# Designing a minibinder around a loop tryptophan of a phage tail chaperone

A tryptophan in a loop, with isoleucines nearby and a β-strand just beyond, was the landmark of this site. It belonged to a Hyphomicrobiales protein annotated as phage tail assembly chaperone protein E, or 41 or 14, and the sequence used may be one domain of it. The structures and binding effects described here, however plausible, were computed and not measured.

Target sequence: MFTRTKTRTVHFDAPFTLTGLEGVHPPGDYQVQDDEEQITGISWLAYRRVATAIEVVAGKKTSLIGIDPSELDAALELDRVLAGQESPNTTH

Starting minibinder, 90 residues: SNYMIEMIEYPGRWELFAENVELTIVREDGYYFITAEYDDRDKNGKAIPIYMELPPIPEKDASEEEVIEKGKDFLNKVVDFAKEYKEANQ

The two are predicted to dock like this:
Amino acid sequence: MFTRTKTRTVHFDAPFTLTGLEGVHPPGDYQVQDDEEQITGISWLAYRRVATAIEVVAGKKTSLIGIDPSELDAALELDRVLAGQESPNTTH
Amino acid sequence: SNYMIEMIEYPGRWELFAENVELTIVREDGYYFITAEYDDRDKNGKAIPIYMELPPIPEKDASEEEVIEKGKDFLNKVVDFAKEYKEANQ
């Protein structure tokens, strides 16, 4: 069984919460790791995502906490919508 | 090539779409990179992202037109795979 880990950076403009994380976490850039498992039996490379974790700092300790990737995606989408550059409620 | 393919072209990047599969071609650093992505579903309906890729193609080995055609051929194969192989049936 072949697996790989991919790291990506996500950005929150506002404080956020996720299931699995204690408390509210500050805005900023966060490292997210996706563990992927290779799908075999075909003539090209294929992977499926099997786990996701976010790296958070508490004091001097850096912790890698398992999270639901669908919840993360929804939280990021909401953050982007709320942080929008436009003024959607102009009064004119 | 059995499926209707939509293509959007950007500088150095092509996005192709068919049957809930997204395929991306990127020209970078003397190579073309071709990747595809779609969501499979488990028995509970939870999304399982699937990522697929071809070996990089040196720019010297293929024209832009040839790479786009290879991308379309690969997209059709990925769609066929996605319809035949489902995690819910495993």
């Amino acid at each position: 069984m072949f697996t790989r880990t991919k790291t990506r950076t996500v950005h929150f403009d506002a404080p956020f919460t996720l299931t699995g994380l204690e408390g509210v976490h500050p805005p900023g850039d966060y490292q997210v790791q996706d563990d992927e498992e290779q799908i075999t039996g075909i003539s090209w490379l294929a992977y499926r995502r099997v786990a996701t974790a976010i790296e958070v700092v508490a004091g001097k300790k850096t912790s890698l906490i398992g999270i639901d990737p669908s919840e993360l995606d929804a939280a990021l989408e909401l953050d982007r919508v709320l942080a929008g550059q436009e003024s959607p409620n102009t009064t004119h | 090539s059995n499926y209707m393919i939509e293509m959007i072209e950007y500088p150095g990047r092509w996005e192709l779409f068919a049957e809930n599969v997204e395929l991306t071609i990127v020209r970078e650093d003397g190579y073309y990179f071709i990747t595809a992505e779609y969501d499979d579903r488990d028995k509970n309906g939870k999304a399982i992202p699937i990522y697929m890729e071809l070996p990089p193609i040196p720019e010297k080995d293929a024209s832009e037109e040839e790479v786009i055609e290879k991308g379309k051929d690969f997209l059709n194969k990925v769609v066929d795979f996605a319809k035949e192989y489902k995690e819910a049936n495993q």

In the starting model, the binder's fifth strand paired with the target, Pro49, Tyr51 and Glu53 forming backbone hydrogen bonds to target Arg49, Tyr47 and Leu45 respectively. Binder Glu53 also made a salt bridge with target Arg4. The binder's Met52, together with Phe74 and Lys77 of its helix, rested against target Trp44. Further along that helix, Phe81 met target Ile42 and Glu87 paired with target Arg48.

All mutations were in the binder. Each trial was built on, and compared with, the best design up to that point, called the reference.

## The paired strands and their surroundings

In trial 1, the p.Tyr51Trp, p.Glu53Trp and p.Phe81Met substitutions sharply reduced predicted affinity for the target. No reliable complex emerged, so the new contacts were unknown. Binder Tyr51 had lain against target Glu36, Glu53 had paired with target Arg4, and Phe81 had covered target Ile42. Two bulky rings and a lost negative charge may have suited this charged patch poorly, but the three effects could not be separated.

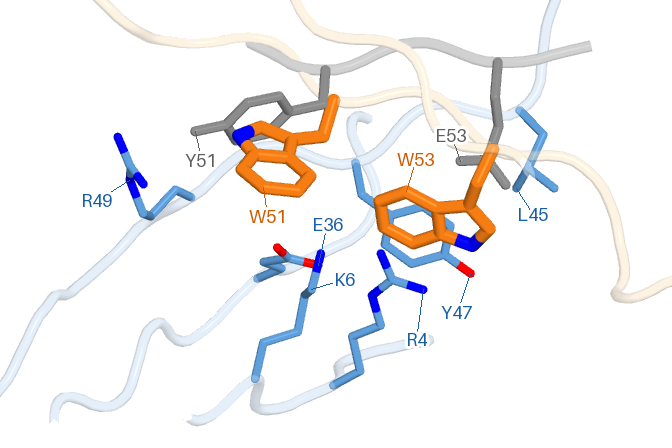
Binder p.Tyr51Trp and p.Glu53Trp near target Arg4, Lys6, Glu36, Leu45, Tyr47 and Arg49, with old side chains in gray, new ones in orange and target residues in blue. These views use one predicted model apiece and draw its polar contacts as dashes; only those that persist from model to model count as bonds in the text.

In the trial 2 variant, carrying p.Tyr51Trp, p.Phe74Arg and p.Lys77Arg, the binder's predicted hold was far weaker. Again the model did not settle on an arrangement. Besides enlarging the ring beside target Glu36, these mutations replaced both helix residues that had touched target Trp44. Arginine at binder position 74 was plausibly a poor substitute for a hydrophobic ring, though it was not tested alone.

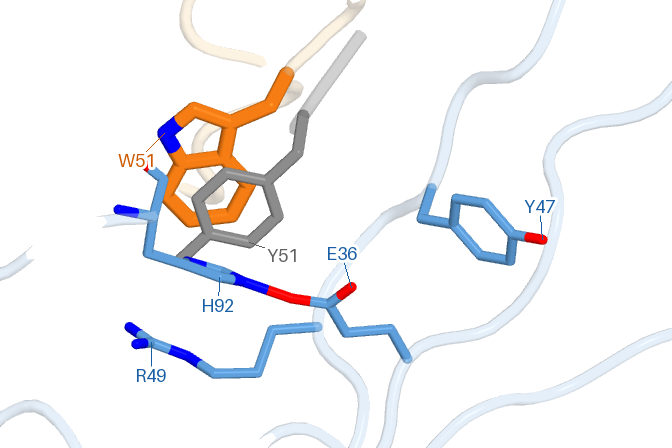
Binder p.Tyr51Trp with target Glu36, Tyr47, Arg49 and His92.

Trial 3 flagged p.Ala47Asp as probably tighter than the reference. Neither alanine nor aspartate at this position in the binder's fifth strand touched the target consistently, while binder Phe81 gained contact with target Trp44. A negative charge might have suited the target's arginine-bearing strand, but the contacts offered no direct explanation. The mutation was carried forward.

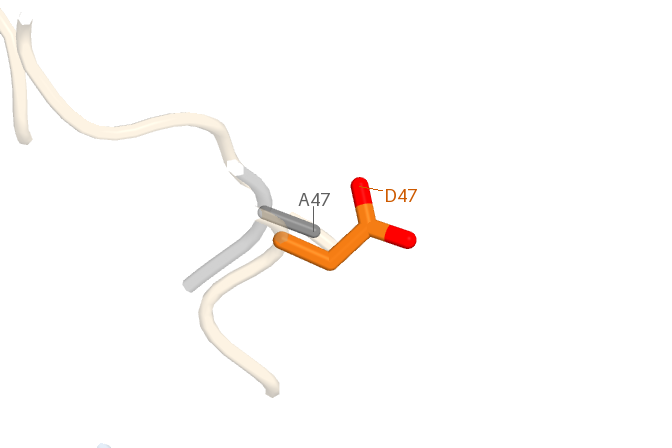
Binder p.Ala47Asp, with no target residue close enough to be drawn.

In trial 4, the p.Lys46Arg, p.Met52Gln and p.Glu53Asp substitutions greatly lowered predicted affinity. Binder Arg46 only grazed target Asp68. Gln52 kept the methionine's contacts with target Trp44 and Ala46 and added a hydrogen bond to Trp44. The shorter Asp53 paired with target Arg4 and Lys6 but lost both the backbone bond and the packing with target Leu45.

The binder's helix also met the loop differently: Phe74 and Lys77 left target Trp44 and Phe81 left target Ile42, while binder Glu84 and Tyr85 moved in. The added polar contacts apparently did not compensate for the frayed strand pairing and altered packing.

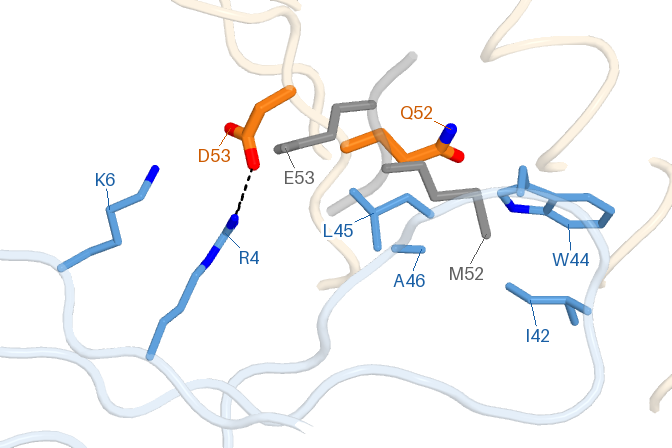
Binder p.Met52Gln and p.Glu53Asp among target Arg4, Lys6, Ile42, Trp44, Leu45 and Ala46.

With p.Lys46Asn, p.Tyr51Met and p.Glu53Leu in trial 5, the binder's modelled hold was much weaker. The bound position was too uncertain to read. Binder Lys46 had made no lasting contact, so suspicion fell on the other two mutations, particularly the leucine, which could not replace the glutamate's salt bridge to target Arg4.

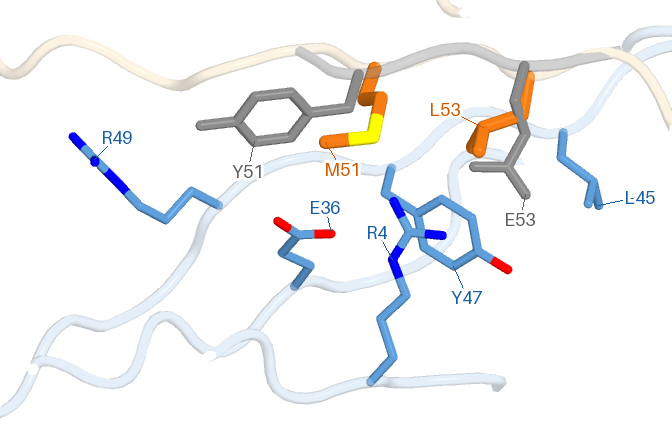
Binder p.Tyr51Met and p.Glu53Leu, laid onto the earlier design's pose, near target Arg4, Glu36, Leu45, Tyr47 and Arg49.

Trial 6 flagged p.Tyr51Gln, p.Phe81Ala and p.Glu87Leu as probably far looser than the reference. No dependable complex was obtained. The mutations removed the ring beside target Glu36, the ring against target Ile42 and Trp44, and the charge paired with target Arg48. Any of these losses could have contributed.

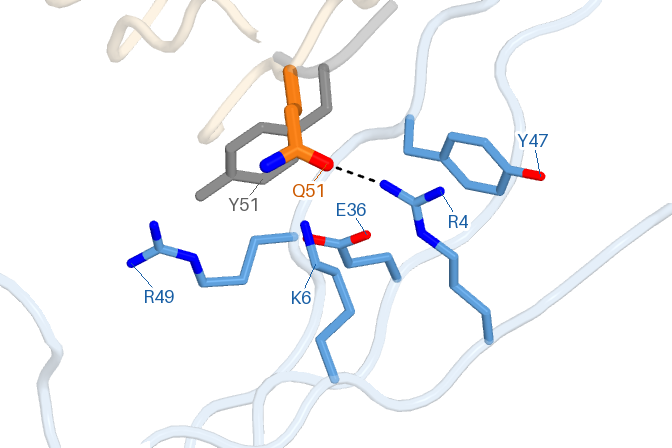
Binder p.Tyr51Gln with target Arg4, Lys6, Glu36, Tyr47 and Arg49.

In trial 7, the p.Pro49Met, p.Tyr51Asp and p.Phe74Tyr substitutions enhanced predicted affinity. Binder Met49 kept the proline's backbone bond and packing with target Arg49, and Tyr74 stayed against target Trp44. Asp51 preserved the strand pairing and gained a salt bridge to target Lys6, although it sat near the like charge of target Glu36.

Binder Asp47 now reached target Arg49 and Pro69, and binder Arg41 hydrogen-bonded to target Ser70. The salt bridges from binder Glu53 to target Arg4 and from Glu87 to target Arg48 disappeared. Replacing proline may have let the strand lie more comfortably, but no single mutation could be credited. All three were carried forward.

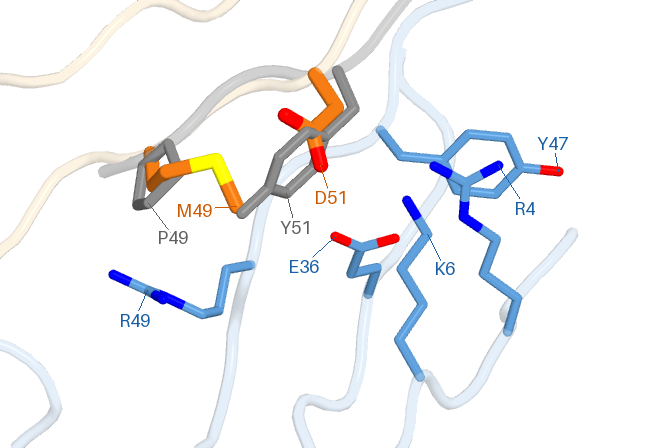
Binder p.Tyr51Asp and p.Pro49Met beside target Arg4, Lys6, Glu36, Tyr47 and Arg49.

## The flanks of the site

In the trial 8 variant, with p.Arg41Gln, p.Val78Ala and p.Tyr85Glu, the binder's predicted hold was weaker. Binder Gln41 only brushed target Ser70, and Asp47 lost a hydrogen bond to that serine too. On the helix, Ala78 no longer reached target Trp44 as valine had. Glu85 made a salt bridge to target Arg48 but gave up the tyrosine's packing on target Ile39 and Arg48. Binder Asp51 and Glu53 both gained salt bridges to target Arg4, so the result suggested that extra charge pairs did not make up for the lost packing and hydrogen bonds.

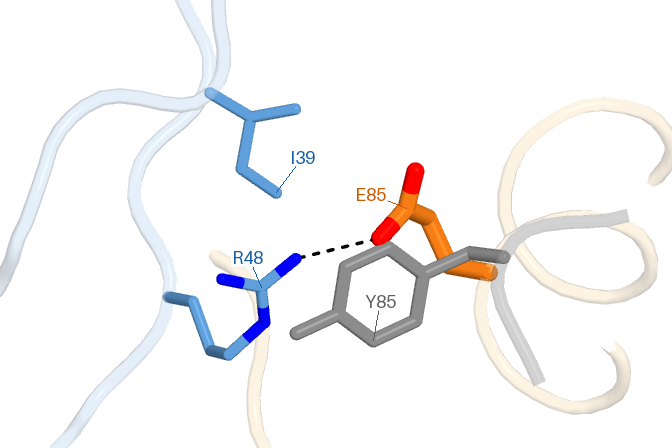
Binder p.Tyr85Glu beside target Ile39 and Arg48.

Trial 9 flagged p.Ile8Glu as probably indistinguishable from the reference. This position in the binder's first strand made no consistent target contact with either side chain, which fitted the lack of effect. The mutation was not kept.

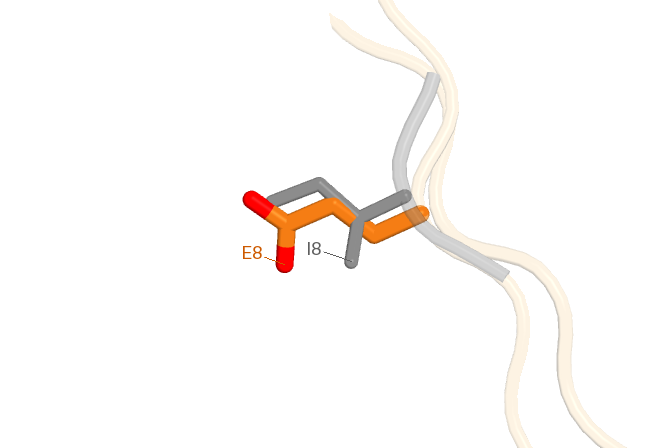
Binder p.Ile8Glu, with no target residue within drawing range.

In trial 10, the p.Met49His, p.Asp51Ser and p.Phe81Trp substitutions were about neutral for predicted affinity. Binder His49 met target Arg49 as methionine had. Ser51 kept the backbone bond to target Tyr47 while shedding both the attraction to target Lys6 and the repulsion from target Glu36, which may have cancelled out. Trp81 covered target Ile39, Ile42 and Trp44, as phenylalanine had in the reference. Binder Leu54 gained contact with target Trp44 as Tyr74 lost it, and Tyr85 stopped packing against target Arg48. The reference stayed, but an acid at binder position 51 appeared dispensable in this combination.

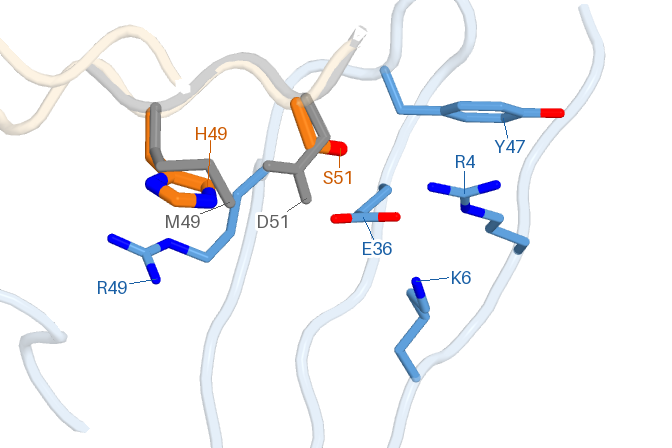
Binder p.Asp51Ser and p.Met49His near target Arg4, Lys6, Glu36, Tyr47 and Arg49.

## The helix and the tryptophan loop

With p.Asp39His, p.Phe81Gln and p.Tyr85Trp in trial 11, the binder's modelled hold was stronger. Binder His39 made only glancing contact with target Arg49, Ser70 and Asp73, where aspartate had made nothing lasting. Gln81 gave up the phenylalanine's contacts with target Ile39 and Ile42 but stayed against Trp44 and hydrogen-bonded to target Ser43, including its backbone. Trp85 lost the tyrosine's hydrogen bond to target Arg48 but spread across Ile39, Ile42 and Arg48.

Binder Met52 moved from target Trp44 to Ile42, Lys77 drew back from Trp44, and Asp51 and Glu53 both paired with target Arg4. One reading was a division of labour, with the amide serving the loop's polar groups and the large ring covering its isoleucines. The three mutations were carried forward together.

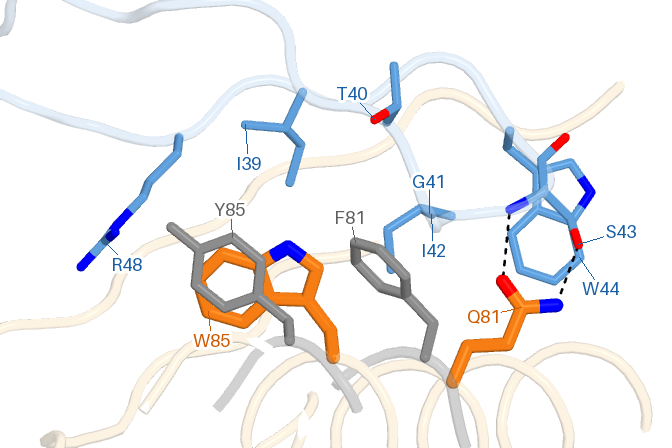
Binder p.Phe81Gln and p.Tyr85Trp against target Ile39, Thr40, Gly41, Ile42, Ser43, Trp44 and Arg48.

Trial 12 flagged p.Gln81Leu as probably far looser than the reference. Leucine still touched target Trp44 but could not hydrogen-bond to target Ser43. Binder Met52 and Trp85 both lost target Ile42, while Lys77 returned to Trp44. This single mutation suggested that the glutamine's bonds held the loop in place for its neighbours. Aromatic residues had been workable here in earlier designs, so the preference may have depended on the surrounding mutations.

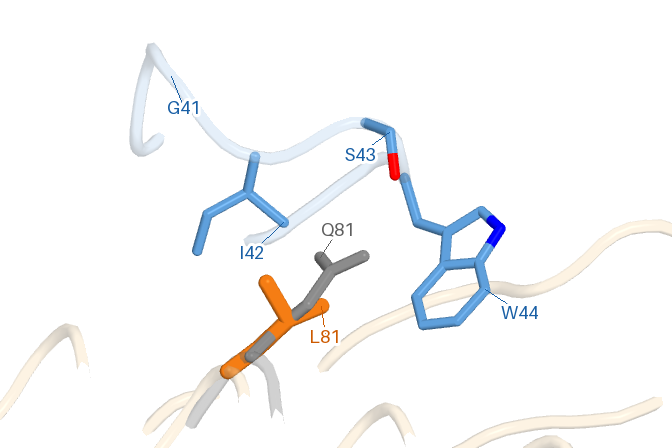
Binder p.Gln81Leu beside target Gly41, Ile42, Ser43 and Trp44.

In trial 13, the p.Ile50Val, p.Met52Ile and p.Lys77Val substitutions left predicted affinity about level. Binder Val50 retained target Ile39 and Arg48, Ile52 kept target Ile42 while exchanging Ala46 for Trp44, and Val77 settled against Trp44. In return, binder Gln81 lost target Trp44, Trp85 lost target Ile42, and Asp51 lost target Arg4. These hydrophobic replacements seemed to redistribute contact without adding to it, and none was kept.

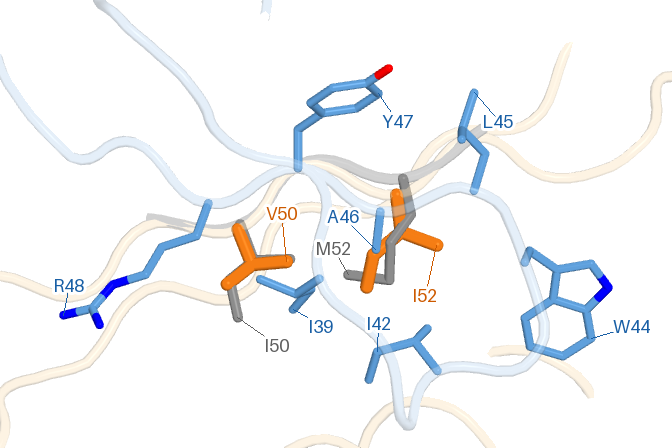
Binder p.Ile50Val and p.Met52Ile among target Ile39, Ile42, Trp44, Ala46 and Arg48.

In the trial 14 variant, with p.Glu9Lys, p.Lys77Glu and p.Val78Ile, the binder's predicted hold was essentially unchanged. Binder position 9 stayed out of contact. Glu77 added a hydrogen bond to target Ser43, and Ile78 met target Trp44 as valine had. Packing was lost between binder Glu53 and target Leu45, Gln81 and target Trp44, and Trp85 and target Ile42, perhaps offsetting the new bond. The reference was retained.

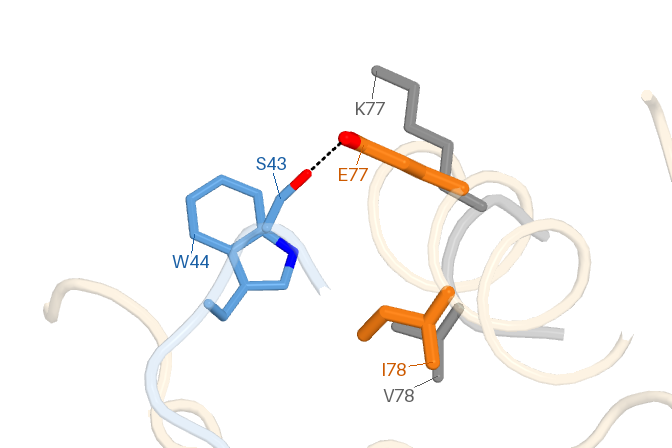
Binder p.Lys77Glu and p.Val78Ile next to target Ser43 and Trp44.

## The basic patch and the rim of the tryptophan

Trial 15 flagged p.Arg41Tyr, p.Asp51Glu and p.Met52Gln as probably much looser than the reference. The model gave no trustworthy complex. Binder Arg41 had only skimmed target Ser70, whereas Asp51 had paired with target Arg4 and Lys6, and Met52 had lain against target Ile42 and Ala46. A longer acid may have sat badly beside target Glu36, or glutamine among hydrophobic neighbours. Trial 4 had also included p.Met52Gln, but neither trial isolated it.

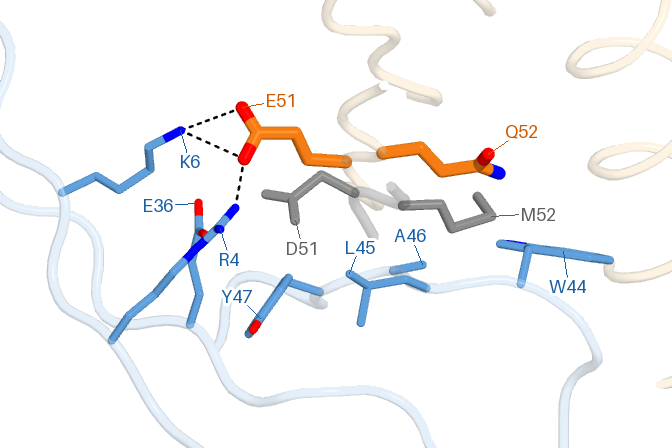
Binder p.Asp51Glu and p.Met52Gln near target Arg4, Lys6, Glu36, Trp44, Ala46 and Tyr47.

In trial 16, the p.Glu53Ala substitution sharply reduced predicted affinity. Alanine kept the backbone bond to target Leu45 but lost the packing against it and the salt bridge to target Arg4. Binder Leu54 and Pro55 came away from target Trp44, and Met52 shifted from target Ile42 to Trp44. Backbone pairing alone was apparently insufficient. Since trial 7 had improved without this salt bridge and aspartate had accompanied a large loss in trial 4, glutamate's length probably mattered as well as its charge.

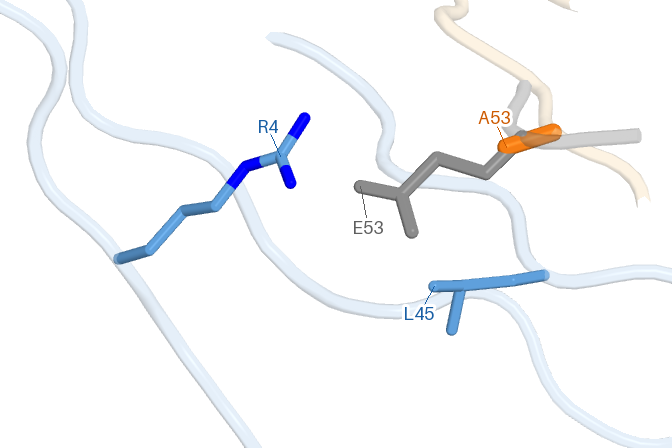
Binder p.Glu53Ala with target Arg4 and Leu45.

With p.Tyr74Trp in trial 17, the binder's modelled hold was weaker. The larger ring still lay against target Trp44, and binder Met52 and Lys77 joined it, but binder Pro55 lost contact there. The extra bulk may have disturbed the fit around the target's tryptophan, although the contacts did not clearly explain the decline.

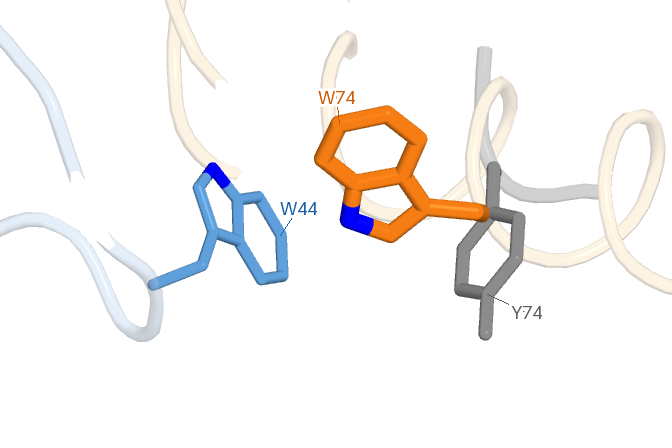
Binder p.Tyr74Trp against target Trp44.

Trial 18 flagged p.Ile50Tyr, p.Asp51Trp and p.Glu53Leu as probably far looser than the reference. The backbone bonds survived, Tyr50 kept the isoleucine's contacts with target Ile39 and Arg48, and Leu53 still touched target Leu45. However, the salt bridges to target Arg4 and Lys6 were gone. Binder Pro55 and Tyr74 left target Trp44 as Met52 and Lys77 moved onto it, and Met52 lost target Ile42. Removing both acids from opposite this basic patch was a likely cause, though the added bulk may have contributed.

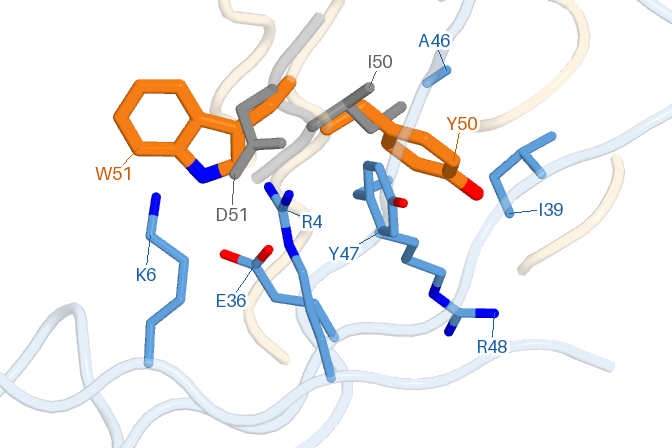
Binder p.Asp51Trp and p.Ile50Tyr among target Arg4, Lys6, Glu36, Ile39, Tyr47 and Arg48.

## The interface as a whole

The best design was that of trial 11, carrying p.Asp39His, p.Ala47Asp, p.Pro49Met, p.Tyr51Asp, p.Phe74Tyr, p.Phe81Gln and p.Tyr85Trp. It was predicted to bind far better than the starting design, with a confidently modelled interface.

Final sequence: SNYMIEMIEYPGRWELFAENVELTIVREDGYYFITAEYHDRDKNGKDIMIDMELPPIPEKDASEEEVIEKGKDYLNKVVDQAKEWKEANQ

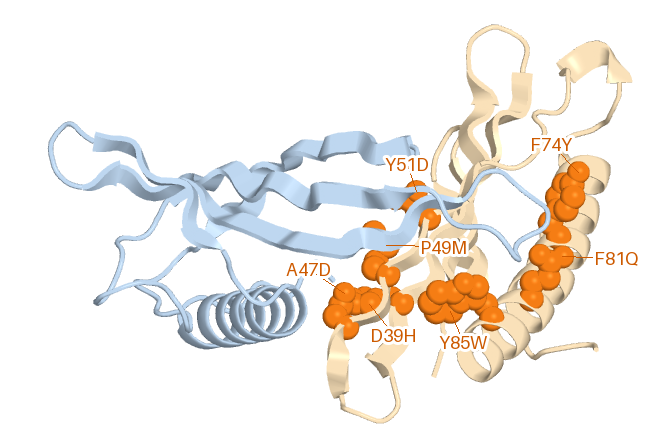
The final complex, with the target in pale blue, the binder in pale orange and side chains that differ from the start as orange spheres.

The predictions favored a strand paired through binder positions 49, 51 and 53 with target Arg49, Tyr47 and Leu45. Along it, they favored glutamate at 53, reaching target Arg4 and Leu45, and aspartate at 47, near target Arg49 and Ser70. Position 51 did best with a small polar residue, either aspartate or, in one combination, serine. Methionine or histidine served at 49, and aliphatic side chains at 50 and 52 met the target's isoleucines.

Around target Trp44, the favored arrangement used binder Leu54, Pro55, Tyr74 and valine or isoleucine at 78, with position 77 more permissive. Binder Gln81 supplied hydrogen bonds to target Ser43, while the large ring of Trp85 covered target Ile39, Ile42 and Arg48.

The clearest things to avoid, each tested alone, were alanine at binder position 53, leucine in place of Gln81 and, less severely, tryptophan at 74. Tryptophan at 51, glutamine at 52 and other replacements at 53 appeared only in combinations that fared badly. Overall, the predictions favored preserving the strand pairing and the fit around the tryptophan loop over adding polar contacts at their expense.